# Mutating an antibody Fv against bacterial ribosomal protein bL21

The target is the bacterial large ribosomal subunit protein bL21.

Target sequence: MAYAIIKTGGRQFRVAEGDTIDVDLVDIDPGKTATFADVLMFADGKDVTHGNPLISGAKVTAEVLEQRKDKKVIAFKYKRRKGYHRTVGHRRKLTRVKIKNISVGAKKAAPKKTDE

Starting Fv, with heavy (H:) and light (L:) chains each numbered sequentially: VH: EVQLQESGPSLVKPSQTLSLTCSVTGDTSRIYRWSWIRKFPGNKLEYMGYINVFGKIYYHPSLKSRISITRDTSKNQYYLQLNSVTTEDTATYYCASLNLGVWGAGTTVTVSS VL: DIVLTQSPATLSVTPGDSVSLSCRASQSVSNYLHWYQQKSHESPRLLIKYATTLMSGIPSRFSGSGSGTDFTLSINSVETEDFGMYFCQQDDSNPFTFGGGTKLEIK

The predicted pose of the binder on its target:
């Protein structure tokens, strides 16, 4: 099965068509398409291609399924008598996406524009 | 939609070179390999070789001495050349994107005097 | 070369029967085994990718199973449009190879 390694939000993800992943927030509404152009590696069976550091022209498109928050990260809270300091729990804003296409290196064919 | 179409001669004489063109239309961004496959009389399929999206080429070992696969990405055309053909090369020749499951219609080539 | 052995060579059935077609690889191909249908005068049609994944537009009566060396294509309640040749194909190792085919024909 073909897959790619993408980098987004400082994290790397192994993705194949049909996968659902949670990436750092992408400001795109649910139902719309997100594009990830930072492709580090592509594999098709035993044919593996690594970028240097990115594969030129490669991209991964995905449908945005929902905007969500990750699990709450528990942080210590304390209260001092004089000053109030606290570290509160926070949740990263995430975007859940379904991988639609992995595109590598190919150009659009001219016949696609037959209505001109 | 991706479409592939083979073109070339239907008759080639023994010892000559068979040359075929695969013309590709539509969005090719998801095609990872352009494969050449042939079907002999009697329904035997042989995978001949490929050129992938990064230009890597593979040839079936039994054909390696006489096969050449090349491309012109600006024309979206992919070429098969098979040298020194014999009657045993009579087959229907296909180009295909196996990862998408898209095949051309095929072109039948007869090698005969 | 990885040899794919398909059995039976010919399978004669009546529409409505359920059938299983076998493909055995001479060494493991993991899940890199794909199933094609080819009718007379047509190009091969991809039915199943990676042993089990049904392609879009293929009727749900088709299913695939197996991994490694033993693979099965199943057709639940054969319809008249299903008669033709069926091939398995591996792309785990070069050279990529096809099975010899199973002819599914009307009894």
């Amino acid at each position: 099965m073909a897959y790619a390694i993408i980098k987004t939000g400082g994290r790397q993800f192994r993705v194949a068509e049909g996968d659902t992943i949670d990436v750092d927030l992408v400001d795109i509404d649910p139902g719309k398409t997100a594009t990830f152009a930072d492709v580090l590696m592509f594999a098709d069976g035993k044919d593996v291609t690594h970028g240097n550091p990115l594969i030129s022209g490669a991209k991964v498109t995905a449908e945005v399924l929902e905007q969500r928050k990750d699990k709450k990260v528990i942080a210590f809270k304390y209260k001092r008598r004089k000053g109030y300091h606290r570290t509160v729990g926070h949740r990263r804003k995430l975007t859940r996406v379904k991988i639609k296409n992995i595109s590598v290196g190919a150009k659009k064919a001219a016949p696609k524009k037959t209505d001109e | 939609e991706v479409q592939l179409q083979e073109s070339g001669p239907s008759l080639v004489k023994p010892s000559q070179t068979l040359s075929l063109t695969c013309s590709v239309t539509g969005d090719t961004s998801r095609i990872y390999r352009w494969s050449w496959i042939r079907k002999f009389p009697g329904n035997k399929l042989e995978y001949m070789g490929y050129i992938n999206v990064f230009g890597k080429i593979y040839y079936h070992p039994s054909l390696k001495s006489r096969i050449s696969i090349t491309r012109d990405t600006s024309k979206n055309q992919y070429y098969l050349q098979l040298n020194s053909v014999t009657t045993e090369d009579t087959a229907t020749y296909y180009c295909a994107s196996l990862n998408l499951g898209v095949w051309g219609a095929g072109t039948t080539v007869t090698v005969s005097s | 070369d990885i040899v794919l052995t398909q059995s039976p060579a010919t399978l004669s059935v009546t529409p409505g029967d359920s059938v299983s077609l076998s493909c055995r690889a001479s060494q493991s191909v993991s899940n890199y085994l794909h199933w094609y249908q080819q009718k007379s005068h047509e190009s091969p049609r991809l039915l199943i990718k990676y042993a089990t994944t049904l392609m879009s537009g293929i009727p749900s009566r088709f299913s695939g199973s197996g991994s490694g060396t033993d693979f099965t294509l199943s057709i639940n309640s054969v319809e008249t449009e299903d008669f033709g040749m069926y091939f398995c194909q591996q792309d785990d190792s070069n050279p990529f190879t096809f099975g010899g085919g199973t002819k599914l024909e009307i009894k």

All structures and binding effects here are inferred by computation, and none has been observed experimentally.

## 1. Candidate H:Y32L

H:Tyr32, in CDR-H1, packs against target Ala2, Phe42, Asp44 and Val104 and hydrogen bonds to the backbone of Ile102. With leucine there, computed binding goes down sharply, and the starting design stays.

The model cannot place this candidate reliably. Leucine is hydrophobic but lacks the broad ring and the hydroxyl, which suggests that the site needs one or both.

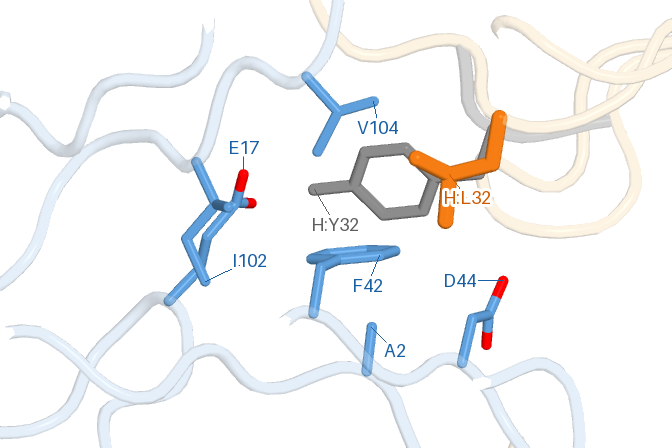
H:Y32L near target Ala2, Phe42, Asp44, Ile102 and Val104, with the old side chain gray, the new one orange and the target's residues blue. In every panel, a dashed line is a polar contact in that particular model; the text goes by what most predictions agree on, which may be fewer bonds.

## 2. Candidate H:N52Y

H:Asn52, in CDR-H2, only grazes target Asp47. The tyrosine version is a better predicted binder and becomes the best design so far.

H:Tyr52 lies against Asp47 and hydrogen bonds to its backbone and to Thr49, although H:Phe54 loses contact with Phe42. The longer side chain probably helps by reaching a target strand that asparagine hardly meets.

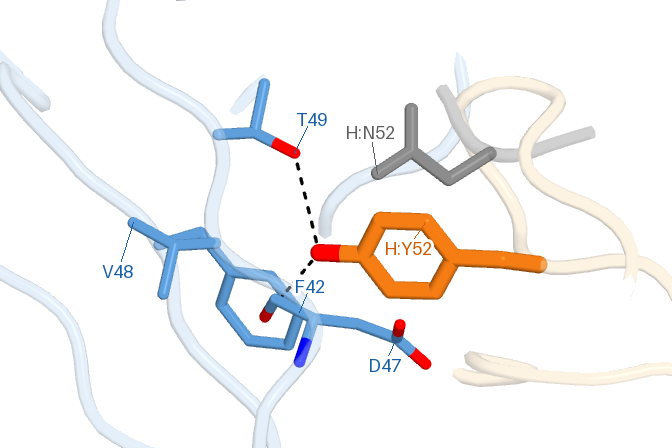
H:N52Y with target Phe42, Asp47, Val48 and Thr49.

## 3. Candidate H:G55Y/H:K56N

In CDR-H2, H:Gly55 has no lasting target contact, while H:Lys56 forms a salt bridge with target Asp47. The pair of mutations is computed to be unfavorable and is dropped.

Neither new residue engages the target, though H:Phe54 regains Phe42 and L:Tyr32 touches Gly45. Losing the salt bridge is a plausible cause, but replacing a flexible glycine may also strain the loop.

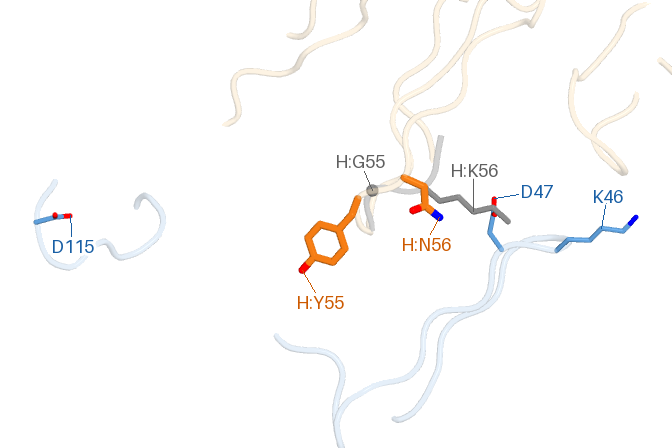
H:G55Y/H:K56N with target Lys46, Asp47 and Asp115.

## 4. Candidate H:R30T/H:Y52D

H:Arg30, in CDR-H1, packs against and hydrogen bonds to target Asn101, and H:Tyr52 holds Asp47 and Thr49. By the model, this candidate is far less likely to bind, so both residues stay.

No dependable complex emerges. Threonine may be too short to reach Asn101, and aspartate would put a negative charge beside Asp47. Either change could account for the result.

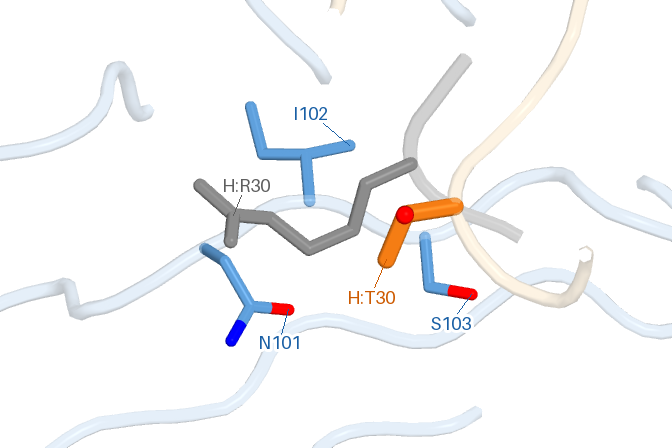
H:R30T with target Asn101, Ile102 and Ser103.

## 5. Candidate H:S29N

H:Ser29, in CDR-H1, shares a backbone-to-backbone hydrogen bond with target Val104. Asparagine makes a poorer predicted binder and is not kept.

The backbone bond survives, H:Asn29 adds packing and a hydrogen bond at Ala106, and H:Phe54 regains Phe42. The binder also shifts on the target, perhaps at a cost that outweighs these additions.

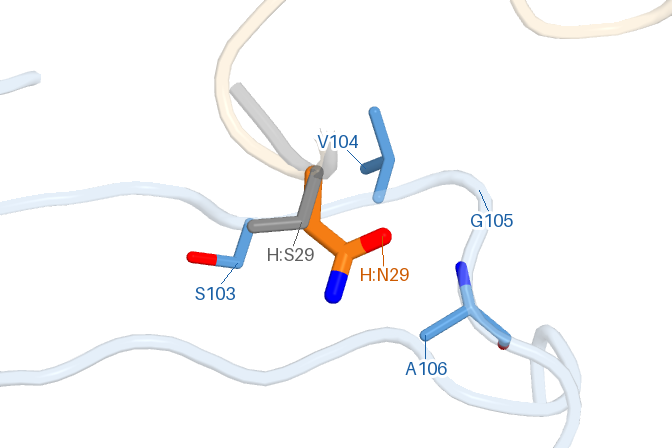
H:S29N with target Ser103, Val104, Gly105 and Ala106.

## 6. Candidate H:R33V/H:V53I

H:Arg33, in CDR-H1, forms salt bridges with target Asp44 and Asp47 and hydrogen bonds to the Asp44 backbone. H:Val53, in CDR-H2, rests against Val104. Computed binding falls steeply, and the candidate is discarded.

Its position on the target is uncertain. Valine cannot compensate the two acidic side chains, making position 33 the likelier culprit, but crowding by isoleucine cannot be excluded.

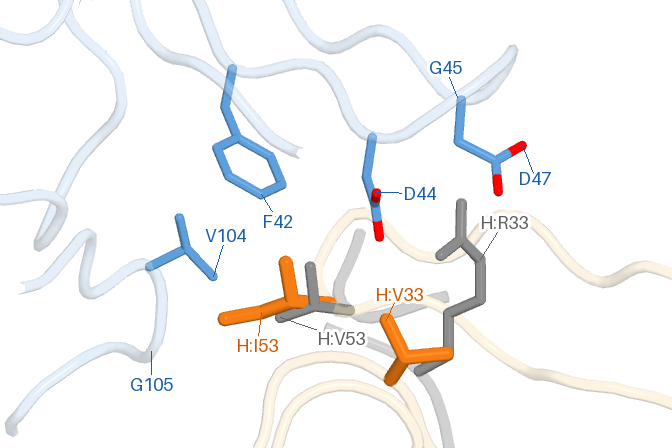
H:R33V/H:V53I laid onto the earlier design's pose, with target Phe42, Asp44, Asp47 and Val104.

## 7. Candidate H:F54M

H:Phe54, in CDR-H2, covers target Thr49, Ile55 and Val104. Methionine is computed to be unfavorable, so phenylalanine remains.

H:Met54 keeps only Thr49, the binder moves, and the H:Lys56 salt bridge to Asp47 breaks. A flat, rigid ring seems to span this largely hydrophobic patch better than a flexible chain.

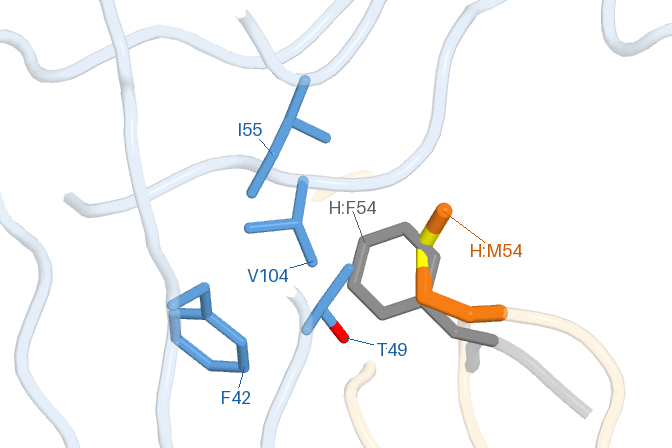
H:F54M with target Phe42, Thr49, Ile55 and Val104.

## 8. Candidate H:I31R

H:Ile31, in CDR-H1, makes only glancing contact with target Val104. The arginine candidate is a much poorer predicted binder and is set aside.

H:Arg31 is just as marginal a contact, and the pose changes. The contacts do not explain so large a loss; isoleucine may support the shape of the loop.

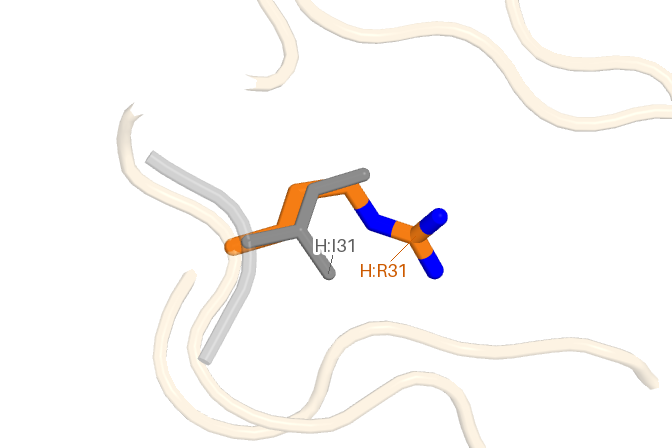
H:I31R, with no target residue close enough to be drawn.

## 9. Candidate L:Y32R

L:Tyr32, in CDR-L1, hydrogen bonds to the backbone of target Met1. With arginine, computed binding goes up, and this mutation joins H:N52Y in the best design so far.

L:Arg32 trades Met1 for packing against Asp44 and Gly45 and a salt bridge with Asp44, while H:Phe54 recovers Phe42. Extra positive charge beside this acidic stretch is the likely benefit.

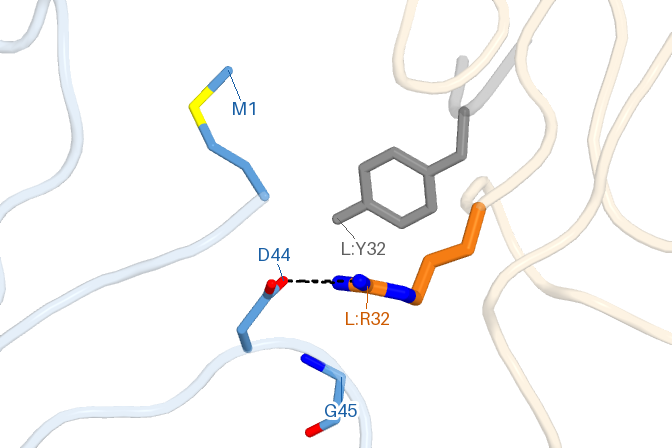
L:Y32R with target Met1, Asp44 and Gly45.

## 10. Candidate L:N31D/L:R32Y

L:Asn31, in CDR-L1, brushes target Met1, and L:Arg32 contacts Asp44 and Gly45. The model rates this candidate less likely to bind, and it is not adopted.

L:Asp31 has no steady partner and L:Tyr32 keeps only Gly45, although H:Ser29 picks up Ser103. The loss of the Asp44 salt bridge fits the previous result, but the added negative charge could contribute too.

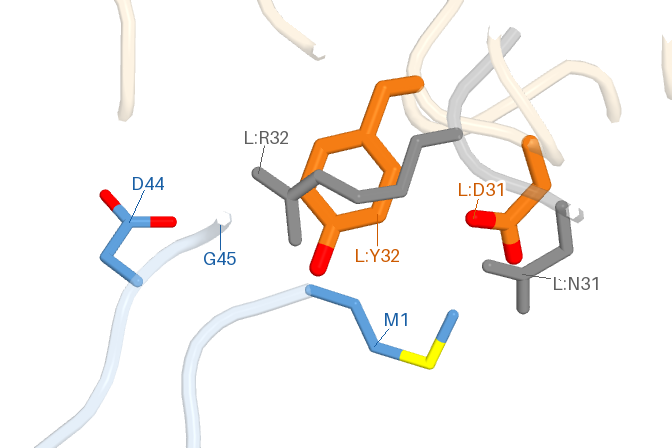
L:N31D/L:R32Y with target Met1, Asp44 and Gly45.

## 11. Candidate L:F96L

L:Phe96, in CDR-L3, makes no consistent contact with the target. Leucine gives a poorer predicted binder, leaving the best design so far unchanged.

L:Leu96 is also out of contact. Elsewhere, H:Ser29 packs against Ser103, and L:Arg32 stops packing against Asp44 and Gly45. This position usually lies where the heavy and light domains meet, so the effect may be indirect.

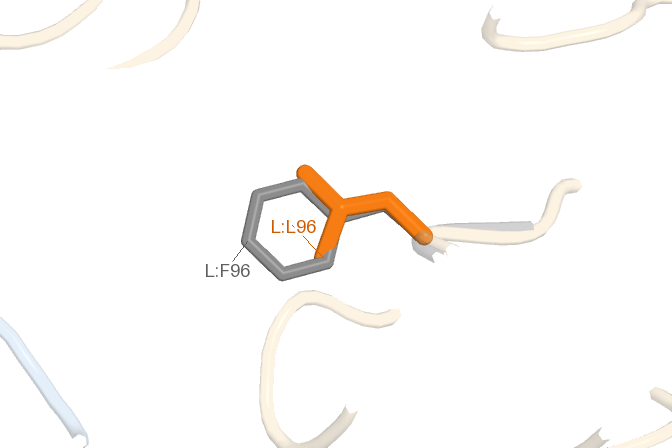
L:F96L, with the old binder laid onto the new pose and no target residue close enough to be drawn.

## 12. Candidate H:S29P

H:Ser29 meets target Val104 through its backbone hydrogen bond. With proline, computed binding is essentially unchanged, and serine is retained.

H:Pro29 keeps that bond, adds a backbone bond with Gly105, and packs against Ser103 and Gly105. Meanwhile, the hydrogen bonds from H:Tyr50 to Asp47 and from H:Tyr52 to Thr49 disappear. The gains and losses may simply cancel.

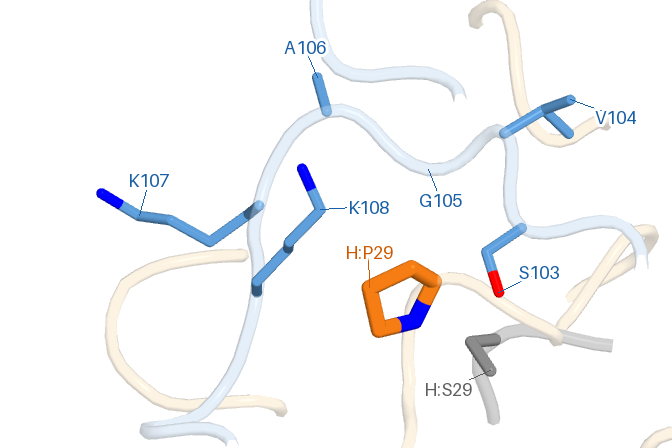
H:S29P with target Ser103, Val104, Gly105 and Ala106.

## 13. Candidate H:S29I/L:Y50I

H:Ser29 pairs with the backbone of target Val104, and L:Tyr50, in CDR-L2, packs against Met1. The double mutation is computed to be strongly unfavorable and goes no further.

The model finds no convincing placement. A branched isoleucine may crowd the backbone pairing, or Met1 may need the tyrosine ring; this candidate cannot separate the two.

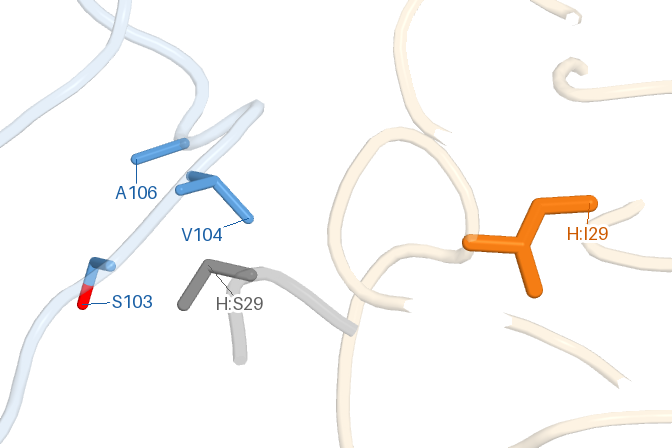
H:S29I laid onto the earlier design's pose, with target Ser103, Val104 and Ala106.

## 14. Candidate H:R33K/L:D91S

H:Arg33 bridges target Asp44 and Asp47, and also packs against Asp44 and bonds to its backbone. L:Asp91, in CDR-L3, has no stable target contact. This candidate is more likely to bind, by the model, and both mutations enter the best design so far.

H:Lys33 preserves the salt bridges and the backbone bond, while L:Ser91 stays out of contact. H:Ser29 gains packing and a hydrogen bond at Ser103, and H:Tyr32 packs against Asp44, but L:Arg32 loses Asp44 and Gly45. Lysine may fit more comfortably, or removing an aspartate may ease repulsion from the acidic site. Neither mutation is tested alone.

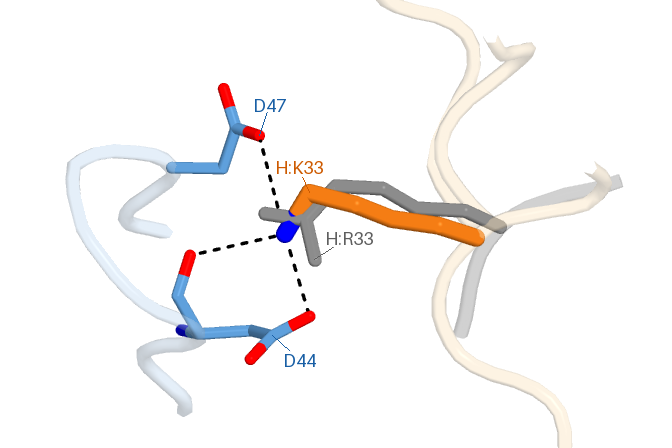
H:R33K with target Asp44 and Asp47.

## 15. Candidate L:N31D

L:Asn31 now has no persistent contact with the target. Aspartate is computed to be about neutral and is not carried forward.

L:Asp31 finds no partner either. This points to L:R32Y as the costly mutation in candidate 10, though the surrounding design has since changed.

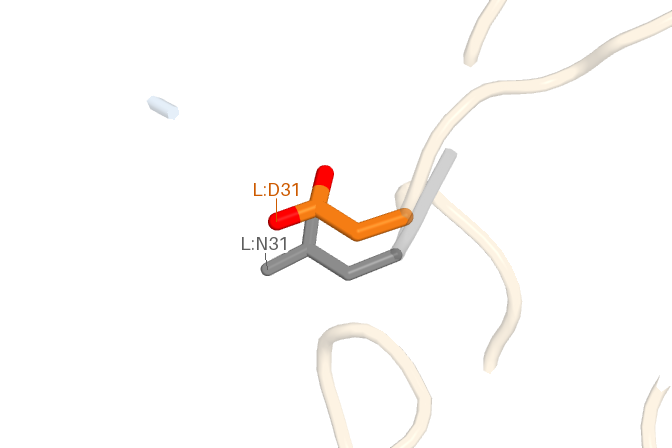
L:N31D, with no target residue close enough to be drawn.

## 16. Candidate H:Y50I

H:Tyr50, in CDR-H2, packs against target Asp47 and hydrogen bonds to it. Computed binding goes down by a wide margin with isoleucine, so tyrosine stays.

H:Ile50 does not engage the target. H:Lys33 gains packing against Asp44, but H:Tyr32 loses it, and H:Ser29 lets go of Ser103. A shorter, nonpolar side chain probably leaves Asp47 less well satisfied and loosens the wider fit.

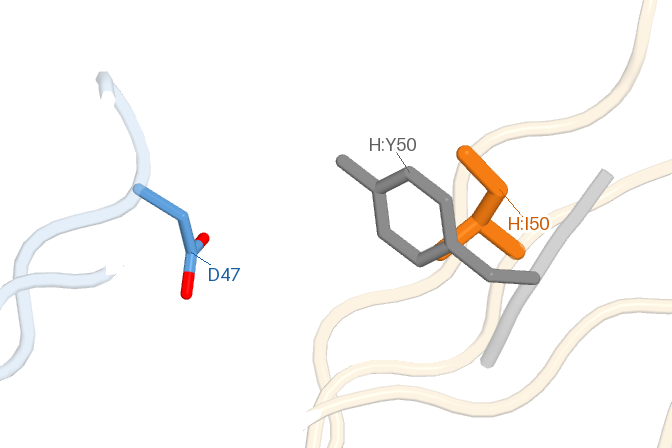
H:Y50I with target Asp47.

## What the predictions favor against bL21

The best design overall is candidate 14, which carries H:R33K/H:N52Y/L:Y32R/L:D91S. It is a far better predicted binder than the start, with a confidently modelled interface.

Final Fv: VH: EVQLQESGPSLVKPSQTLSLTCSVTGDTSRIYKWSWIRKFPGNKLEYMGYIYVFGKIYYHPSLKSRISITRDTSKNQYYLQLNSVTTEDTATYYCASLNLGVWGAGTTVTVSS VL: DIVLTQSPATLSVTPGDSVSLSCRASQSVSNRLHWYQQKSHESPRLLIKYATTLMSGIPSRFSGSGSGTDFTLSINSVETEDFGMYFCQQSDSNPFTFGGGTKLEIK

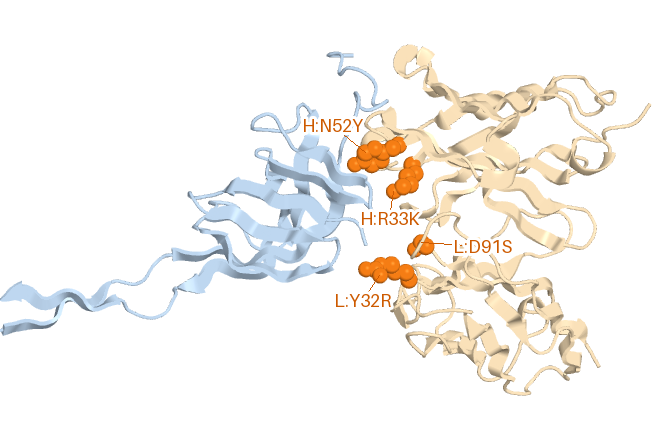
The final complex, with the target pale blue, the binder pale orange and the side chains that differ from the start as orange spheres.

The heavy chain carries most of the interface. Around target Asp44 and Asp47, the predictions favor positive charges and hydrogen bond donors: lysine or arginine at H:33, lysine at H:56, and tyrosines at H:50 and H:52, the latter also reaching Thr49. Arginine is favored over tyrosine at L:32, although its salt bridge is absent from the final model.

The hydrophobic surface around target Phe42, Ile55 and Val104 suits the aromatic rings of H:Tyr32 and H:Phe54, with H:Val53 alongside. Target Asn101 to Val104 offers hydrogen bonds to H:Arg30 and H:Ser29, and position 29 tolerates proline better than asparagine. On the light chain, L:Tyr50 packs against Met1, and framework L:Lys49 forms a salt bridge with Glu17.

The predictions argue against swapping the interface aromatics for aliphatic side chains and, less firmly, against removing positive charge or adding negative charge beside the target's aspartates. They also favor leaving H:Ile31 and L:Phe96 in place, since mutating either lowers computed binding even though both have little or no contact with the target.